# Designing an antibody Fv against a Nocardia cold-shock protein

The starting design is an antibody Fv whose VH and VL domains both rest on the strands and adjoining loops of a Nocardia cold-shock protein. All structures and binding effects here are computed, not measured.

Target: MDRDEVLSSLSNGRFVVVKGMVKWYDEAREFGFIDALDGGPDYLVEAEDLIGCGGRLSAGRIVEFDVTVVPKGPRALRVRAV

Starting design: VH: EVQLQQSGPELVKPGASVKMSCKASGYTFTWYFTHWVKQKPGQGLEWIGYIASYIDFIKYNEKFKGKATLTSDKSSSTAYMELSSLTSEDSAVYYCARSSAMVYWGQGTLVTVSA VL: DIVMTQSPATLSVTPGDRVSLSCRASQSIDRGLHWYRQKSHESPRLLIKYVSFRVSGIPSRFSGSGSGSDFTLSINSVEPEDVGVYYCQNNGYGLLTFGSGTKLEIK

Folding the sequences together gives this model.
Amino acid sequence: MDRDEVLSSLSNGRFVVVKGMVKWYDEAREFGFIDALDGGPDYLVEAEDLIGCGGRLSAGRIVEFDVTVVPKGPRALRVRAV
Amino acid sequence: EVQLQQSGPELVKPGASVKMSCKASGYTFTWYFTHWVKQKPGQGLEWIGYIASYIDFIKYNEKFKGKATLTSDKSSSTAYMELSSLTSEDSAVYYCARSSAMVYWGQGTLVTVSA
Amino acid sequence: DIVMTQSPATLSVTPGDRVSLSCRASQSIDRGLHWYRQKSHESPRLLIKYVSFRVSGIPSRFSGSGSGSDFTLSINSVEPEDVGVYYCQNNGYGLLTFGSGTKLEIK
Repeated sequence: MDRDEVLSSLSNGRFVVVKGMVKWYDEAREFGFIDALDGGPDYLVEAEDLIGCGGRLSAGRIVEFDVTVVPKGPRALRVRAV
Repeated sequence: EVQLQQSGPELVKPGASVKMSCKASGYTFTWYFTHWVKQKPGQGLEWIGYIASYIDFIKYNEKFKGKATLTSDKSSSTAYMELSSLTSEDSAVYYCARSSAMVYWGQGTLVTVSA
Repeated sequence: DIVMTQSPATLSVTPGDRVSLSCRASQSIDRGLHWYRQKSHESPRLLIKYVSFRVSGIPSRFSGSGSGSDFTLSINSVEPEDVGVYYCQNNGYGLLTFGSGTKLEIK
């Protein structure tokens, strides 16, 4: 999903559920990145946005998440393993 | 169309510095990491580091700390790498690439260090 | 640093052969492993990401398998255009490393 699609979905009040693969997650620094399966942007994930993951994510793990854009860039919300 | 256009070849003397560029187009530059990779003639690939402009984060391979300096200009969607104190060991092709699974690569910048 | 070890260093084959290229990580990288092919005088080309996901436009004769620290790229019927150097890359924990490469040649 490209920038225009993300922004359009958010402006329409719809949450977009995206599938992705965990690139890496740093438990000590409490953040990581997810590679969207559809070839979209790299999504920042933070510890507060993990659901049922025990505060960690393994590289290559398939996850589902909602997306948003903050001033820093694209973020993954409500990240859960599938 | 996603493109990474790198600056042209450089012929430089030992001890000098060189700064090369990687201009991104066809995507939102600040939404992706830009990686840099070194390849000496006839040799393998060596990861130098990345810059993630949207979070002001830079990560270096320890081997290249003090040798390479990564910067970017968000307004021009351009990533830069400067190599300092050049020696013959720095003679290589230098690539930029988008993201850790590198689907998109620049065409490479040849740096030749010659007395 | 995670060391990526590839074998064999050189593989000489006949078109139509099935081949397997090995990549081993010095510690577990889960499924964070990518495969590239580089032809002479070209930029590397990503073939397979995250062990087994073939990138769009890559022929189905290429496949990948493995997990943890032991990974394989398979070509089920080598074509002449497959000549080049194959690199594995860990998608590692903020730090990336490439394997030393396997050169694929046609006899």

Numbering is sequential along each chain. VH covers target Phe33, Pro41 and Lys72 to Pro74, largely with aromatic side chains. VL lies over target Met21 and Lys23, and VL Lys49 forms a salt bridge with target Asp35. Each round modifies the parent sequence, the best design so far.

## 1. VH Trp31→Glu and VL Gly32→Thr

VH Trp31 rests against target Arg3, Pro41, Val69 and Pro74, while VL Gly32 grazes target Ala59. The pair ranks far lower than the parent sequence, and no reliable pose emerges. Putting a charge on a mostly nonpolar patch is a plausible cause, though neither change is tested alone.

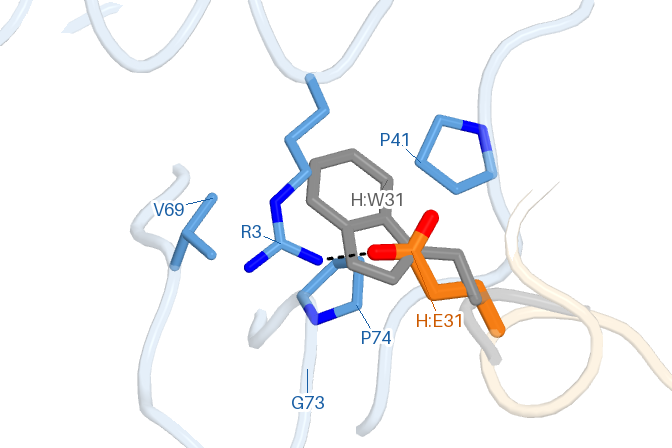
VH Trp31→Glu (old side chain gray, new orange) with target Arg3, Pro41, Val69 and Pro74 (blue). Throughout, dashed lines are the polar contacts of just the one model drawn; the text goes by what most predictions agree on, which may be fewer bonds.

## 2. VH Tyr54→Val and VL Gly94→Leu

VH Tyr54 contacts target Phe33, Lys72 and Gly73; VL Gly94 just reaches target Trp24. Predicted affinity holds level, so the parent sequence stays. VH Val54 retains target Phe33 and Lys72, suggesting that a ring is dispensable here, while VL Leu94 finds no lasting partner.

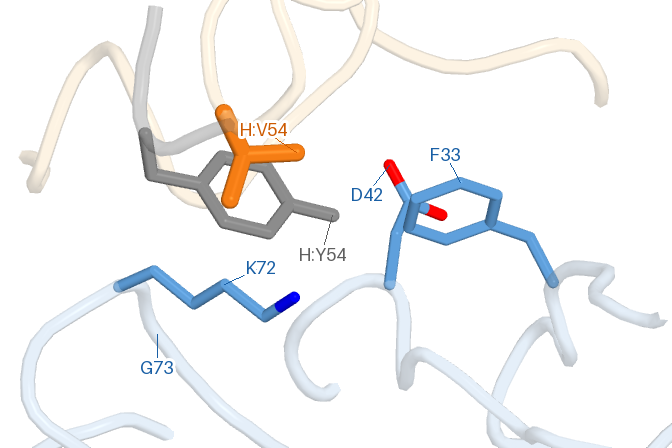
VH Tyr54→Val with target Phe33, Lys72 and Gly73.

## 3. VL Arg31→His

VL Arg31 shares a backbone-to-backbone hydrogen bond with target Ala59. The variant ranks about the same and is set aside. Histidine leans on target Ile62 instead, apparently an even trade.

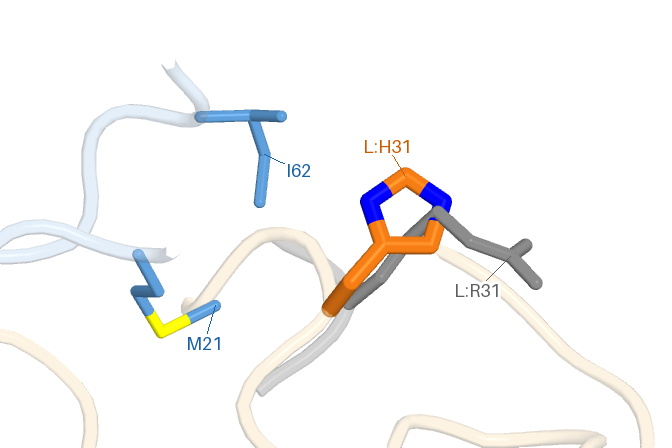
VL Arg31→His with target Met21 and Ile62, the old binder overlaid on the new pose.

## 4. VL Tyr50→Glu

VL Tyr50 lies against target Met21 and Asp35. The change is predicted to destabilize the complex severely, leaving its arrangement uncertain. Glutamate probably sacrifices the ring's packing and repels the target aspartate.

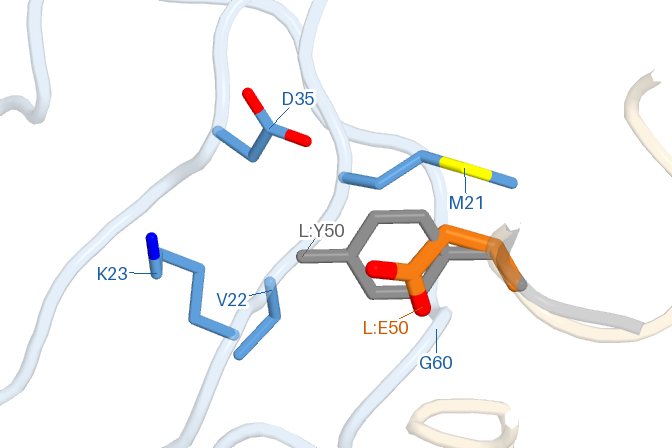
VL Tyr50→Glu with target Met21 and Asp35, overlaid on the earlier pose.

## 5. VL Asp30→Arg

VL Asp30 brushes target Ser58 and Ala59. Computed binding hardly moves, and aspartate stays. Arginine reaches target Gly60 and Arg61, where repulsion between positive charges may cancel the added packing.

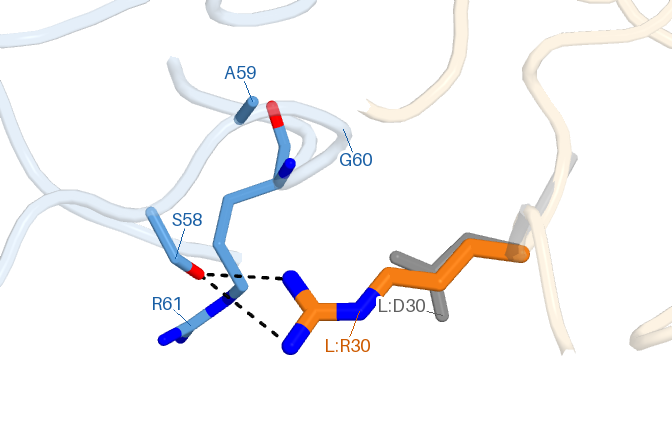
VL Asp30→Arg with target Ser58 to Arg61, the old binder overlaid on the new pose.

## 6. VL Tyr50→Leu

Leucine replaces the ring covering target Met21 and Asp35. Predicted affinity decreases sharply, and the binder cannot be placed reliably. Hydrophobicity alone seems insufficient; tyrosine's shape or hydroxyl may matter.

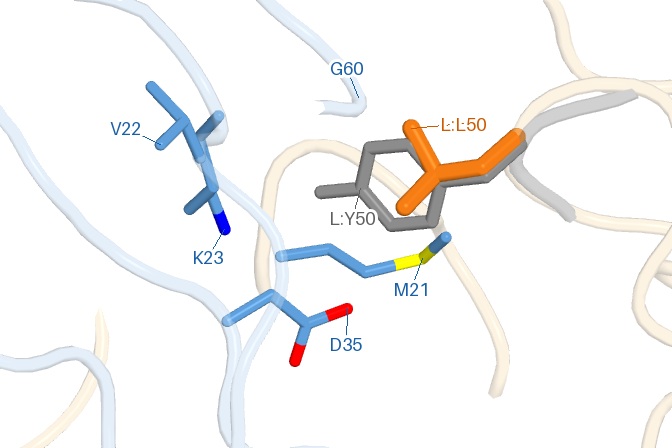
VL Tyr50→Leu with target Met21 and Asp35, overlaid on the earlier pose.

## 7. VL Asn91→Phe

VL Asn91 hydrogen-bonds to the backbone of target Lys23. This variant scores far below the parent sequence and has no dependable pose. A bulky ring probably cannot fit so close to the target's main chain.

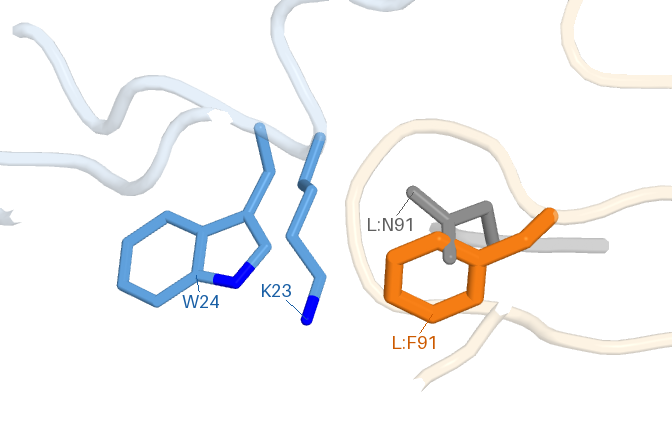
VL Asn91→Phe with target Lys23 and Trp24.

## 8. VH Ala52→Ile

VH Ala52 makes no consistent contact with the target. Computed binding goes up, and the change enters the parent sequence. Isoleucine meets target Phe33, likely filling a gap beside its ring that alanine cannot span. Elsewhere, VL Phe53 gains contact with target Leu37.

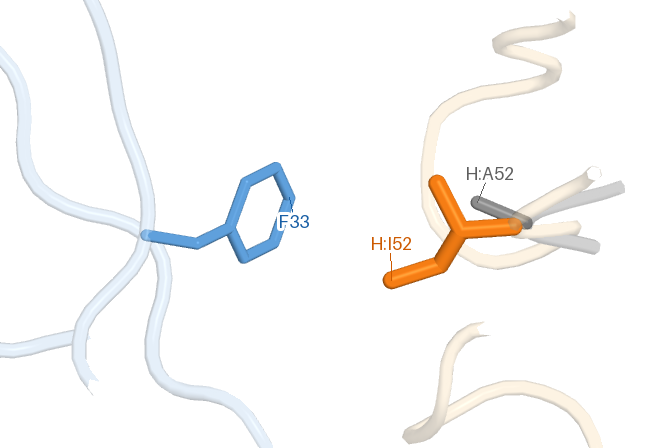
VH Ala52→Ile with target Phe33.

## 9. VL Leu96→Tyr

VL Leu96 has no regular partner on the target. The change is predicted to stabilize the complex and is kept. Tyrosine only skims target Lys23 and Trp24, while VH Tyr54 gains a hydrogen bond to the backbone of target Asp42. The local contacts explain little, so the benefit may be indirect.

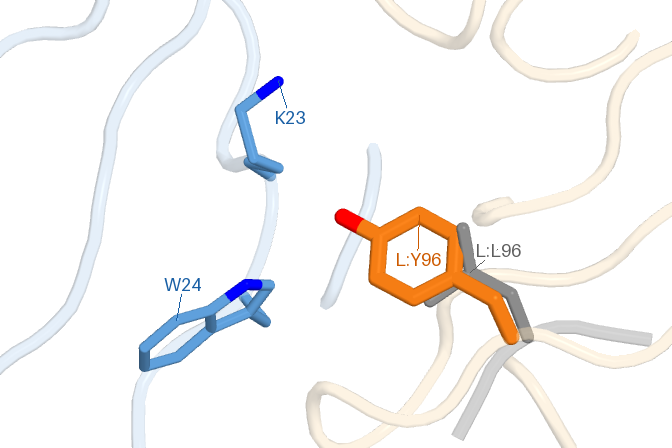
VL Leu96→Tyr with target Lys23 and Trp24.

## 10. VL Tyr93→Met

VL Tyr93, initially against target Tyr25 and Asp26, has no stable contact in the current parent sequence. The variant ranks level and is not adopted. Methionine grazes target Trp24, probably too lightly to matter, and VH Tyr54 loses its bond to target Asp42.

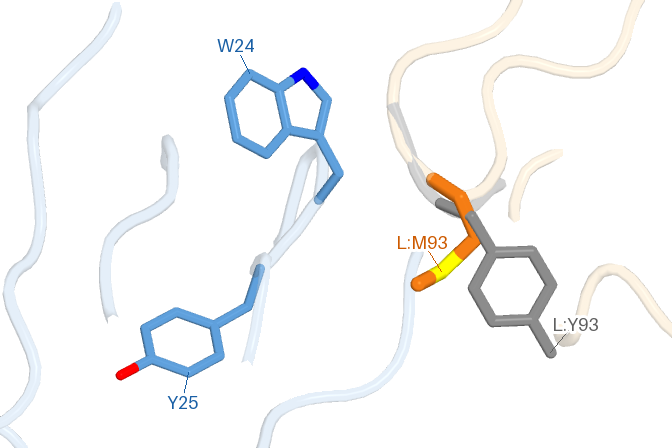
VL Tyr93→Met with target Trp24 and Tyr25.

## 11. VH Tyr54→Met and VL Asn91→Gly

VH Tyr54 now contacts target Phe33, Leu44 and Lys72 to Pro74, and hydrogen-bonds to the target backbone at Asp42, Leu44 and Pro74. VL Asn91 still bonds to the backbone of target Lys23. Predicted affinity increases, and both changes carry forward.

VH Met54 keeps most of the packing without the hydrogen bonds. VL Gly91 sits lightly against target Lys23 and Trp24, and VL Tyr96 now presses on and hydrogen-bonds to that tryptophan. Glycine may make room for this, but the two changes cannot be credited separately.

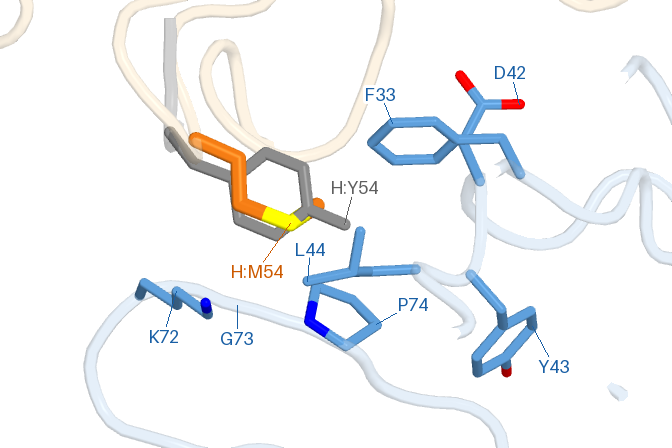
VH Tyr54→Met with target Phe33, Leu44 and Lys72 to Pro74.

## 12. VH Ser99→Asn and VL Tyr50→Lys

VH Ser99 hydrogen-bonds to target Asp42. VL Tyr50 touches target Met21, Lys23, Asp35 and Gly60, with a hydrogen bond to the aspartate. Computed binding goes down steeply.

VL Lys50 forms a salt bridge with target Asp35 and contacts target Leu37. VH Asn99 scarcely reaches target Asp42, which also loses its bonds to the backbones of VH Trp31 and VH Phe33. The salt bridge apparently cannot offset the losses, though either change could be responsible.

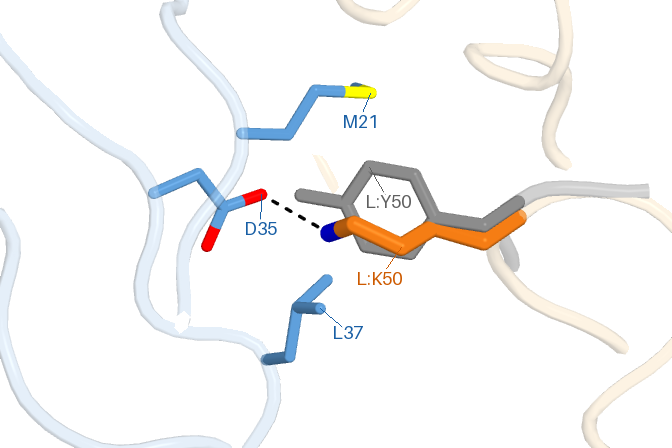
VL Tyr50→Lys with target Met21, Asp35 and Leu37, the old binder overlaid on the new pose.

## 13. VH Ser99→Gly, VL Gly32→Met and VL Phe53→Tyr

VH Ser99 bonds to target Asp42, VL Gly32 brushes target Ala59, and VL Phe53 rests on target Leu37. The trio scores alongside the parent sequence, which stays. Glycine gives up the hydrogen bond, methionine adds contact with target Met21 and Gly60, and tyrosine keeps target Leu37. Gains and losses may balance.

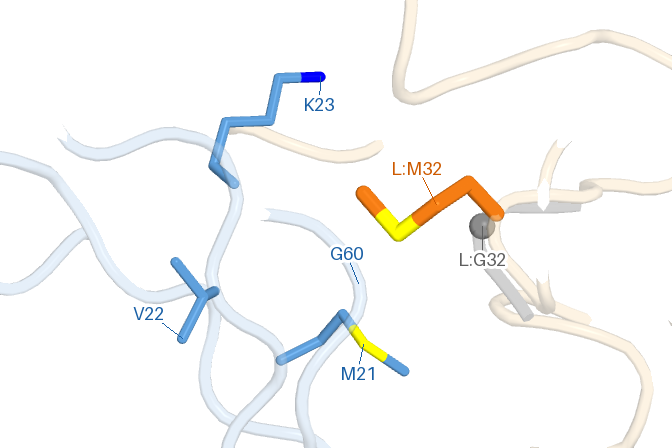
VL Gly32→Met with target Met21 and Gly60, the old binder overlaid on the new pose.

## 14. VH Phe33→Trp, VH Ser99→Pro and VL Tyr50→Trp

VH Phe33 contacts target Lys23, Trp24, Phe33 and Asp42; its backbone bonds to that aspartate, as does VH Ser99. VL Tyr50 covers the patch around target Met21 and Asp35. The combination ranks lower and is dropped.

VL Trp50 keeps the tyrosine's contacts and adds target Val22 and Leu37. However, VH Pro99 has no steady partner, and target Asp42 loses its hydrogen bonds to VH positions 31, 33 and 99. That loss may outweigh the extra packing, although no change is isolated.

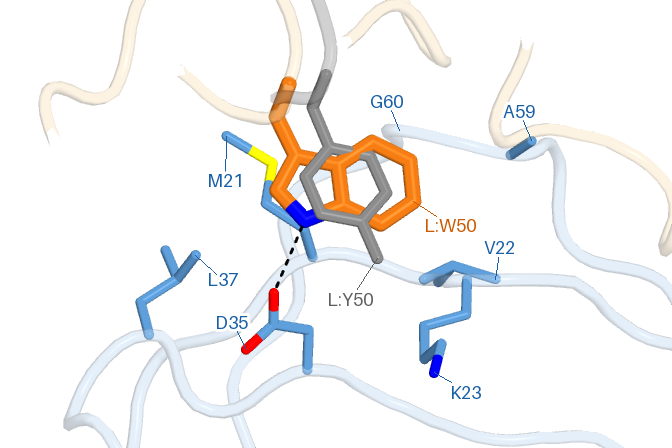
VL Tyr50→Trp with target Met21, Val22, Asp35 and Leu37.

## 15. VL Gly32→Met

VL Gly32, in faint contact with target Ala59, now changes alone. Predicted affinity is essentially unchanged, so glycine remains. Methionine lies against target Met21, Lys23 and Gly60, but VL Asp30 leaves target Ser58 and Ala59, perhaps offsetting the gain.

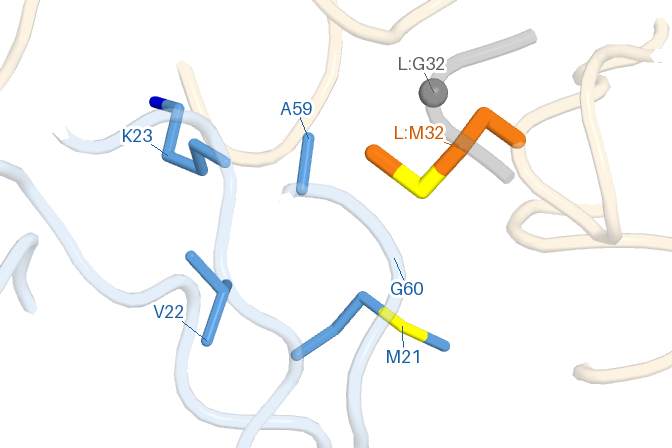
VL Gly32→Met with target Met21, Lys23 and Gly60.

## 16. VH Ser99→Gly, VH Ser100→Ala and VL Gly92→Leu

VH Ser99 and Ser100 hydrogen-bond to target Asp42 and Asp35, respectively. VL Gly92 skims target Lys23, Trp24 and Ala59. Together the changes score above the parent sequence and are kept.

VH Gly99 only grazes target Asp42, but VH Ala100 bonds through its backbone to target Lys23 and Asp42 and nestles against target Lys23 and Asp35. VL Leu92 contacts target Lys23 and Gly60. Smaller side chains may let the VH loop settle closer while leucine fills nearby space, but their shares are unknown.

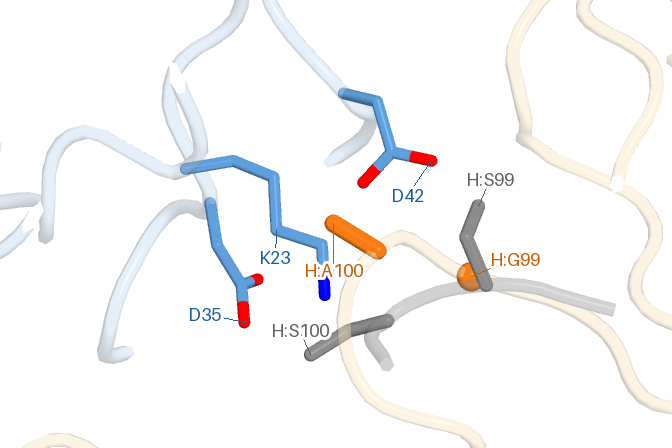
VH Ser100→Ala and Ser99→Gly with target Lys23, Asp35 and Asp42.

## The final design

Round 16 gives the best design overall: VH: EVQLQQSGPELVKPGASVKMSCKASGYTFTWYFTHWVKQKPGQGLEWIGYIISMIDFIKYNEKFKGKATLTSDKSSSTAYMELSSLTSEDSAVYYCARGAAMVYWGQGTLVTVSA VL: DIVMTQSPATLSVTPGDRVSLSCRASQSIDRGLHWYRQKSHESPRLLIKYVSFRVSGIPSRFSGSGSGSDFTLSINSVEPEDVGVYYCQNGLYGLYTFGSGTKLEIK

It carries VH Ala52→Ile, Tyr54→Met, Ser99→Gly and Ser100→Ala, plus VL Asn91→Gly, Gly92→Leu and Leu96→Tyr. It ranks far higher than the start, and its interface is predicted with confidence.

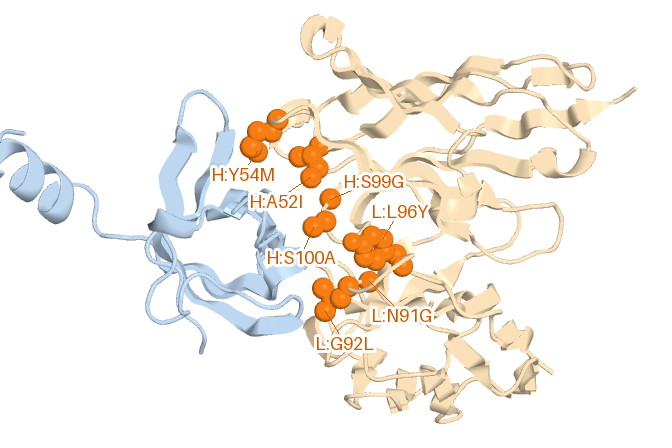
The final complex, with the target pale blue, the binder pale orange and changed side chains as orange spheres.

## What this target wants

The predictions favor nonpolar cover for target Phe33, supplied by VH Phe33, Ile52, Met54 and Ile55. They also favor aromatics on neighboring patches: VH Trp31 on target Pro41, Val69 and Pro74, and VL Tyr50 on target Met21 and Leu37. Target Asp35 takes a hydrogen bond from that tyrosine and a salt bridge from VL Lys49.

Around target Lys23 and Asp42, the favored design uses backbone hydrogen bonds, with small residues at VH 99, VH 100 and VL 91, while the larger VL Leu92 and Tyr96 flank the lysine.

The predictions argue against replacing VL Tyr50 with an acidic or aliphatic residue and against a bulky ring at VL 91. Combined changes also suggest avoiding an acid at VH 31, lysine at VL 50, and loss of the backbone bonds to target Asp42. Extra contacts from VL 30 to 32 bring no predicted gain.